A nanobody against a PRC-barrel protein

A phenylalanine sits in a loop near the start of our target's chain, offering a large, greasy ring to a binding partner. The target is a PRC-barrel domain-containing protein from Actinotalea, possibly just one domain of it, and the binder is a nanobody of 113 residues. Every structure and every effect on binding described here is calculated, and none is measured.

The target sequence is: MSADAFGDPVRAITLVREGMPVVDVHGQKLGKVKDVRLGDPDAVTGEGQEGVLDDDGPPASAASWLSRTGYVRIHKGLFGGDRWVSGDDVATVDDDETVHLAIDEGALVR

The starting nanobody is: QVQLQESGGGLVQAGGSLRLSCAASGNTRSINVMGWYRQAPGKEREFVAAINFRGRPSYADSVKGRFTISRDNAKNTVYLQMNSLKPEDTAVYYCASLGYNYWGQGTQVTVSS

Predicted starting complex, target first:
């Protein structure tokens, strides 16, 4: 496998900042970035919860996975609740500082 | 700084298959997600499929079950396998780095009745 092919890219999650609008793969507005955590690829399986057991973390069912990949927490508004997306599904941050995801709204973590 | 080149388009009868290819060159380290969009005459460009760097695909509802996106990291290439083609799939298909302004020039797919 070529080292310069589609291997490990410069990750777009590193460009994500609180307050940025987020759109899904169709361009549908999802909300705004509430929080960003860069992942820890060295996290031991099942161990990534010890420092993230506060009430602001991702749902427990995805917390181990999202601790490794990183995540973006998305605030949808007053009634929408929050959603989480893996850092791996952040496609880019464009010149207008809008975060583009590679998935649709239905694939977000709740 | 990224160049995308599509290939594999053509004329096919309804029910047939085609495989599109998208070769990427240049600074491919900036590409997190590659995808395909299509545009029929008189219509807006629409999303077809995307694949992230770990190989997870996403699809528009209109193509689920018929189209498969894949990647070959060694060849720096993304593929779109299109099966069970319908006349409604007739369009110019564009390879894109999702969310970026990098687009290929497009390849024509025409599905005849």
């Amino acid at each position: 496998m070529s080292a310069d092919a589609f291997g490990d890219p410069v990750r777009a999650i590193t460009l994500v900042r609180e307050g940025m609008p987020v759109v899904d793969v169709h361009g549908q507005k999802l909300g705004k970035v509430k929080d960003v955590r860069l992942g820890d690829p060295d996290a031991v399986t099942g161990e990534g919860q010890e420092g993230v057991l506060d009430d602001d973390g991702p749902p427990a069912s995805a917390a181990s996975w999202l601790s490794r990949t990183g995540y973006v927490r998305i605030h949808k508004g007053l009634f929408g609740g929050d959603r989480w997306v893996s850092g791996d599904d952040v496609a880019t941050v464009d010149d207008d500082e809008t975060v583009h995801l590679a998935i649709d709204e239905g694939a977000l973590v709740r | 700084q990224v160049q995308l080149q599509e290939s594999g388009g053509g004329l096919v009868q309804a029910g047939g298959s085609l495989r599109l290819s998208c070769a990427a060159s240049g600074n491919t380290r900036s590409i997190n997600v590659m995808g395909w969009y299509r545009q029929a005459p008189g219509k807006e460009r629409e999303f077809v499929a995307a694949i992230n760097f770990r190989g997870r695909p996403s699809y528009a509802d209109s193509v689920k079950g018929r189209f498969t996106i894949s990647r070959d990291n060694a060849k720096n290439t993304v593929y779109l396998q299109m099966n069970s083609l319908k006349p409604e799939d007739t369009a110019v298909y564009y390879c894109a780095s999702l969310g970026y302004n990098y687009w290929g020039q497009g390849t024509q797919v025409t599905v005849s009745s």

Residues are numbered sequentially along each chain, without an antibody numbering scheme. The phenylalanine is the target's F6, and in the starting model it nestles among the binder's A24, M34, R71, N73, N76 and V78. The binder's CDR1 loop runs along target residues P9 to A12, CDR2 faces the acidic pair D88 and D89, and CDR3 reaches T92. Each design is made from the current lead, initially this starting nanobody, and compared with it.

Take T to I at position 28 with N to T at position 52: is that better, worse or a tie? The prediction is far worse. The binder's T28, in CDR1, only grazes target D4 and A5, while its N52, in CDR2, hydrogen bonds to D89. Threonine is shorter than asparagine and may not reach that carboxylate. But the mutant cannot be placed reliably on the target, and we cannot divide the blame between the mutations.

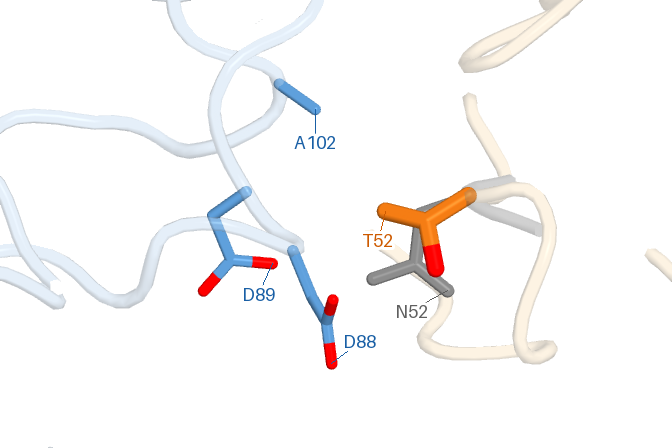
N to T at position 52 near target D88, D89 and A102, with the old side chain gray, the new one orange and target residues blue. Throughout, dashed lines are the polar contacts of just the one model drawn; a bond that most other predictions lack is treated as absent in the text.

Would we regret ordering F to N at position 53? Probably, since predicted binding gets far worse. This CDR2 ring rests against the target's P9 and D88, and aromatic rings pair well with proline. A small polar amide offers less surface, which may matter in this lead, though the model settles on no dependable arrangement to show it.

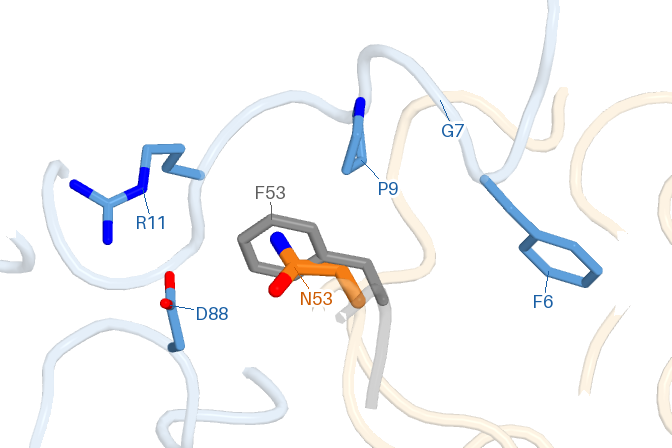
F to N at position 53, with target F6, G7, P9, R11 and D88.

Does T to I at position 28, together with F to N at position 53, make a stronger binder? No, it is predicted to be much weaker, and its placement is uncertain. Removing the ring from target P9 was already costly alone, and a greasier residue near D4 and A5 does not rescue it. We learn little about the isoleucine itself.

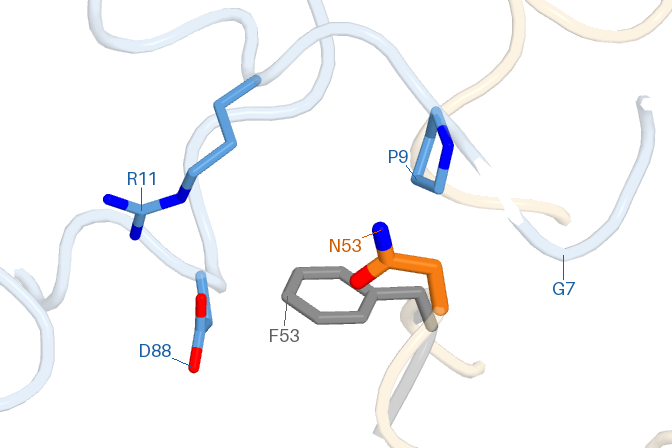
F to N at position 53, shown beside target G7, P9, R11 and D88.

How should we rate N to T at position 52 with R to G at position 54? Far worse, by the calculation. In the lead, the binder's N52 hydrogen bonds to target D89, and its R54 forms a salt bridge with D88. Glycine cannot supply that charge, so the pair plausibly loosens CDR2's hold on the acidic patch. No trustworthy model of the complex emerges to confirm this.

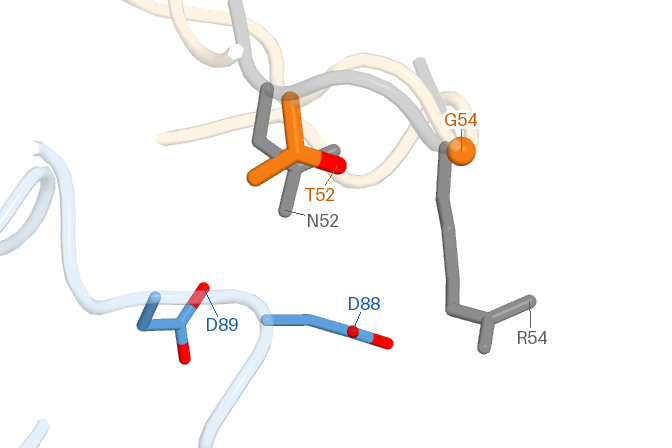
N to T at position 52 and R to G at position 54, with target D88 and D89.

Is F to Y at position 53 an order we would regret? Very likely, as computed binding falls steeply. Tyrosine keeps the ring that lies against target P9 and D88 and adds only a hydroxyl. Perhaps that group is awkward to accommodate, but the mutant's position is unresolved, and the contacts do not explain so large a loss.

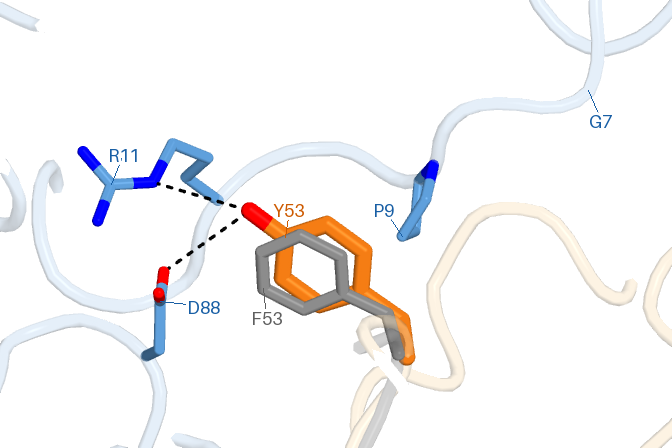
F to Y at position 53, with target G7, P9, R11 and D88.

Do T to W at position 28 and I to L at position 31 strengthen binding? No, the model expects it to be much weaker. Both CDR1 residues start on the fringe, with T28 skimming target D4 and A5 and I31 skimming P9. A bulky indole or a shifted branch might disturb the loop, but without a credible bound structure either idea is a guess.

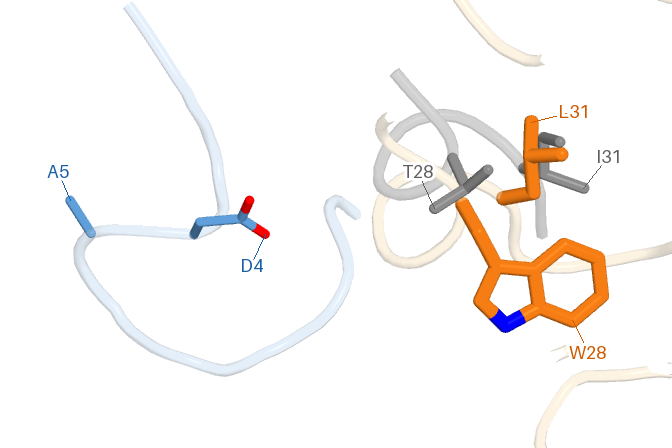
T to W at position 28 and I to L at position 31, with target D4 and A5.

Better, worse or level for I to M at position 31 with L to N at position 98? The computed answer is far worse. The binder's I31 brushes target P9, and its L98, in CDR3, lies loosely over V25, A91, T92 and A102. An amide may be a poor match for that mostly nonpolar patch. The methionine could also contribute, and the model cannot say where this mutant sits.

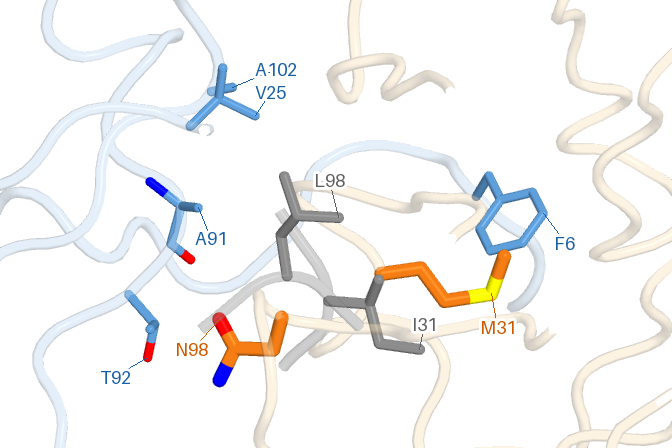
L to N at position 98 and I to M at position 31, laid onto the earlier design's pose, with target F6, V25, A91, T92 and A102.

Would R to S at position 29 be a regrettable order? Probably, for predicted binding gets worse, though less sharply than in the preceding designs. The binder's R29, in CDR1, bonds to target V10 from backbone to backbone, which serine could also do. The mutant has no well-defined placement, and the old contact does not account for the decline.

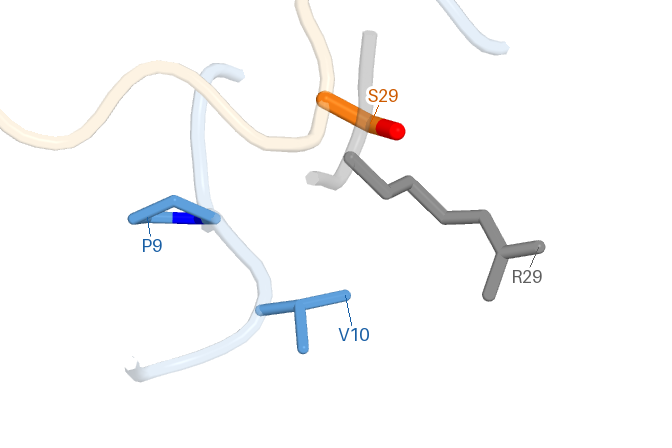
R to S at position 29, with target P9 and V10.

Is the design with S to N at position 58 and L to Y at position 98 stronger than the current lead? No, it is modelled as far weaker, with no convincing fit. The binder's small S58 hydrogen bonds to the backbone of target A102, and its L98 lightly touches the same residue and its neighbours. Both replacements are larger, so crowding is possible at either position.

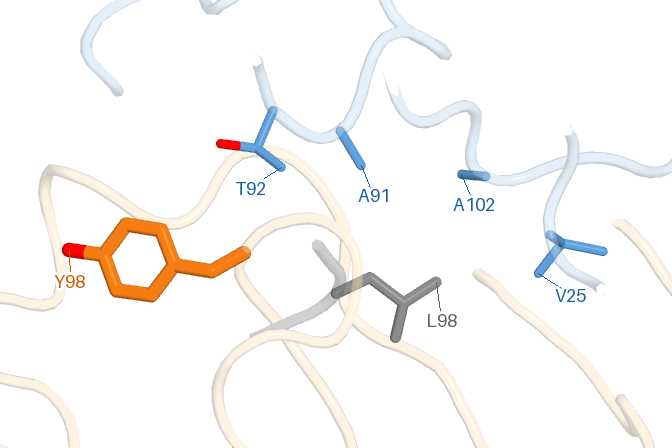
L to Y at position 98, with target V25, A91, T92 and A102.

Where does F to R at position 53 fall: above, below or level with the lead? Far below, in the prediction. Arginine might seem a natural partner for target D88, but it gives up the ring against P9 and brings positive charge near the target's R11. Either could hurt, although the complex is too uncertain to tell.

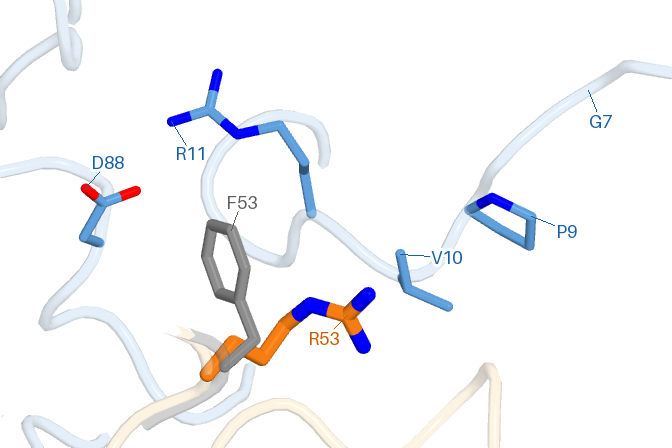
F to R at position 53, with target G7, P9, V10, R11 and D88.

Would we be sorry to order N to Y at position 32? Most likely, because expected binding drops heavily. This CDR1 asparagine fits among target P9, A12 and A91 and hydrogen bonds to the backbone of V10 and A12. The mutant yields no reliable complex, but we can infer that a large ring would struggle to reproduce the amide's bonds in that space.

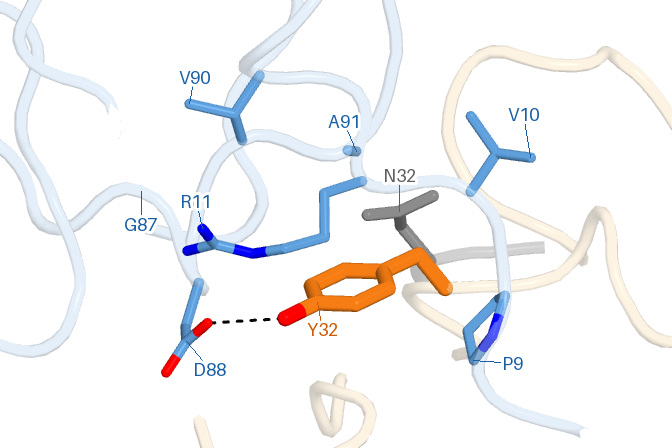
N to Y at position 32, with target P9, V10, R11, G87, D88, V90 and A91.

Does Y to G at position 100 give a stronger binder? Yes, it is predicted to be far stronger, and it becomes the current lead. The CDR3 tyrosine leans on target T92 and hydrogen bonds to it, whereas glycine makes no lasting contact.

The gains appear elsewhere: the binder's T28 now meets target F6, R29 meets A5, and L98 settles against V25. Meanwhile its A24 leaves F6 and its N76 leaves A5. Removing the ring, or making CDR3 more flexible, may let the whole nanobody seat itself better. A residue can make respectable contacts and still hold a design back.

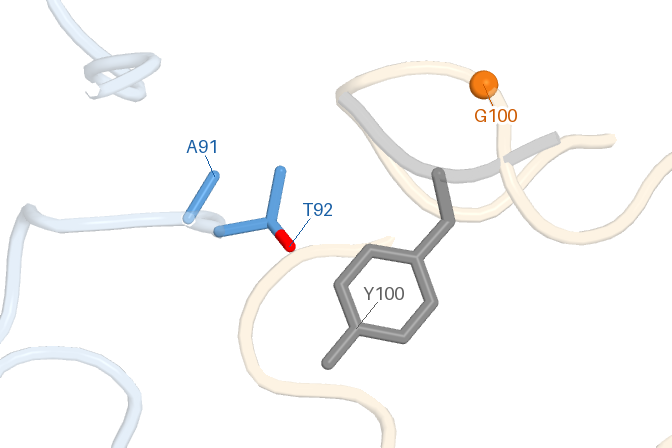
Y to G at position 100, with target A91 and T92.

What is the verdict on T to I at position 28 with L to I at position 98: gain, loss or tie? A predicted gain, and both mutations join G100 in the current lead. Where T28 touches target F6, isoleucine covers both A5 and F6, a sensible nonpolar match. At position 98 the footprint shrinks from target V25, A91 and A102 to A91 alone. The added contact at position 28 is a tempting explanation, but no design isolates either mutation.

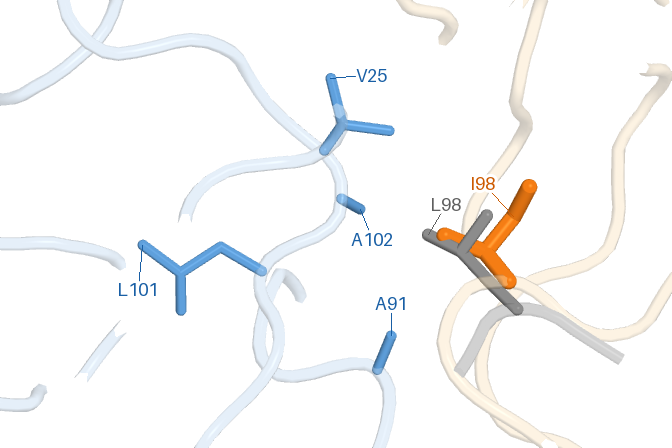
L to I at position 98, with target V25, A91, L101 and A102.

Would we regret R to N at position 29 combined with V to G at position 33? Probably, as modelled binding becomes far worse. In this lead, the binder's R29 lies against target A5, forms a salt bridge with D8 and bonds to its backbone. Asparagine retains only the main-chain bond to V10.

The binder's V33, also in CDR1, covers target A91 and A102, while glycine scarcely reaches A91. Its neighbour N32 also loses its snug contact with target R11 and A12. The loop seems to loosen broadly, and either mutation could be responsible.

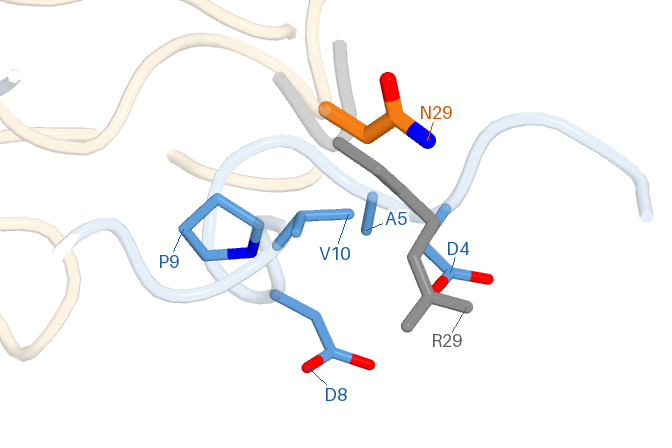
R to N at position 29, with target D4, A5, D8, P9 and V10.

On the current lead, is F to R at position 53 a route to stronger binding? No, the prediction is again much weaker. Arginine still touches target P9 but loses the ring's contact with D88 and forms no salt bridge there. The binder's N32 also slips off P9. An unfavorable approach between binder R54 and target R11 disappears, evidently without compensating. A long, charged side chain seems to suit this spot poorly.

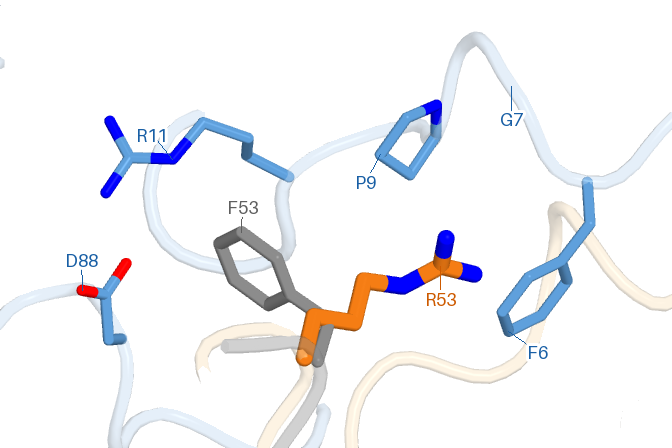
F to R at position 53, with target F6, G7, P9, R11 and D88.

How does V to A at position 33 with F to N at position 53 compare: better, worse or tied? It is roughly a tie in the calculation, so the lead stays. Alanine keeps target A91 but loses A102, and asparagine keeps P9 but loses D88.

Other changes may offset those losses. The binder's N73 reaches target G7, and its I98 gains V25 and a backbone hydrogen bond to T92. Like charges also separate, binder R54 from target R11 and binder D61 from target D104. So the ring at position 53 is dispensable in this combination, despite its apparent importance in the starting design.

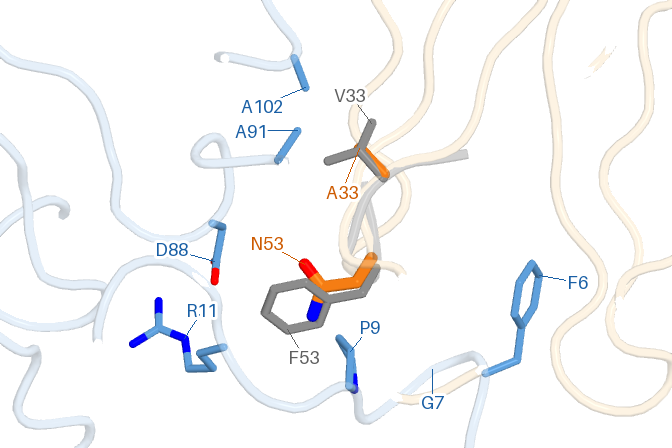
F to N at position 53 and V to A at position 33, with target F6, G7, P9, R11, D88, A91 and A102.

Would we regret R to S at position 29 on the current lead? Not really: predicted binding is about unchanged, and the lead is kept. Serine gives up the arginine's contacts with target A5 and D8, including the salt bridge, but preserves the backbone bond to V10. The binder's N73 gains target G7, while its N32 loses P9. The same mutation hurt the starting design, so this side chain's value seems to depend on its surroundings.

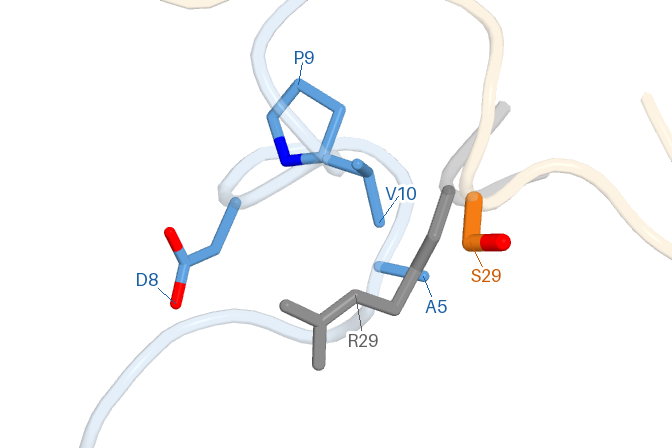
R to S at position 29, with target A5, D8, P9 and V10.

The best design overall carries T to I at position 28, L to I at position 98 and Y to G at position 100. It is predicted to bind far better than the start, and its interface is modelled with confidence.

Its sequence is: QVQLQESGGGLVQAGGSLRLSCAASGNIRSINVMGWYRQAPGKEREFVAAINFRGRPSYADSVKGRFTISRDNAKNTVYLQMNSLKPEDTAVYYCASIGGNYWGQGTQVTVSS

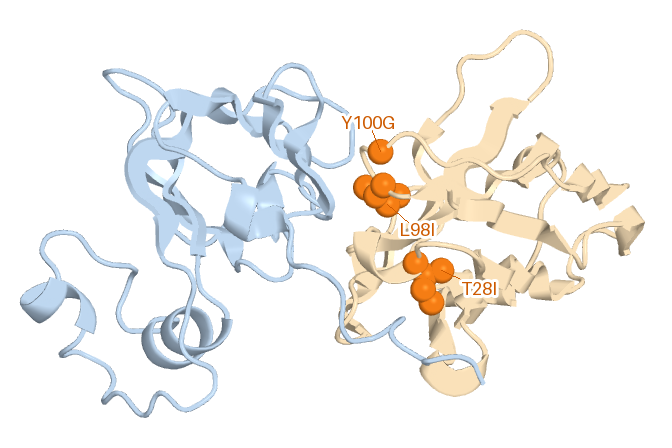
The final complex, with the target pale blue, the binder pale orange and side chains that differ from the start as orange spheres.

What, then, does this target want? The predictions favor enclosing its F6, here with the binder's I28, M34, R71, N76 and V78. Along target V10 to A12, they favor backbone hydrogen bonds from position 29 and from a compact amide at position 32. The acidic D88 and D89 are met by binder N52, R54 and R56, while binder S58 bonds to the backbone of A102 and F47 covers V25 and H26. These assignments rest largely on modelled contacts, since few were tested singly.

Near target A91, the predictions favor modest nonpolar side chains at positions 33 and 98, and the clearest single gain comes from glycine in place of tyrosine at position 100. Phenylalanine is the safest choice at position 53 against target P9, although asparagine is tolerated in an improved lead alongside A33. The predictions argue against arginine at position 53 and, at least in the starting design, against tyrosine at position 32 or 53 and against changing N52 and R54 together.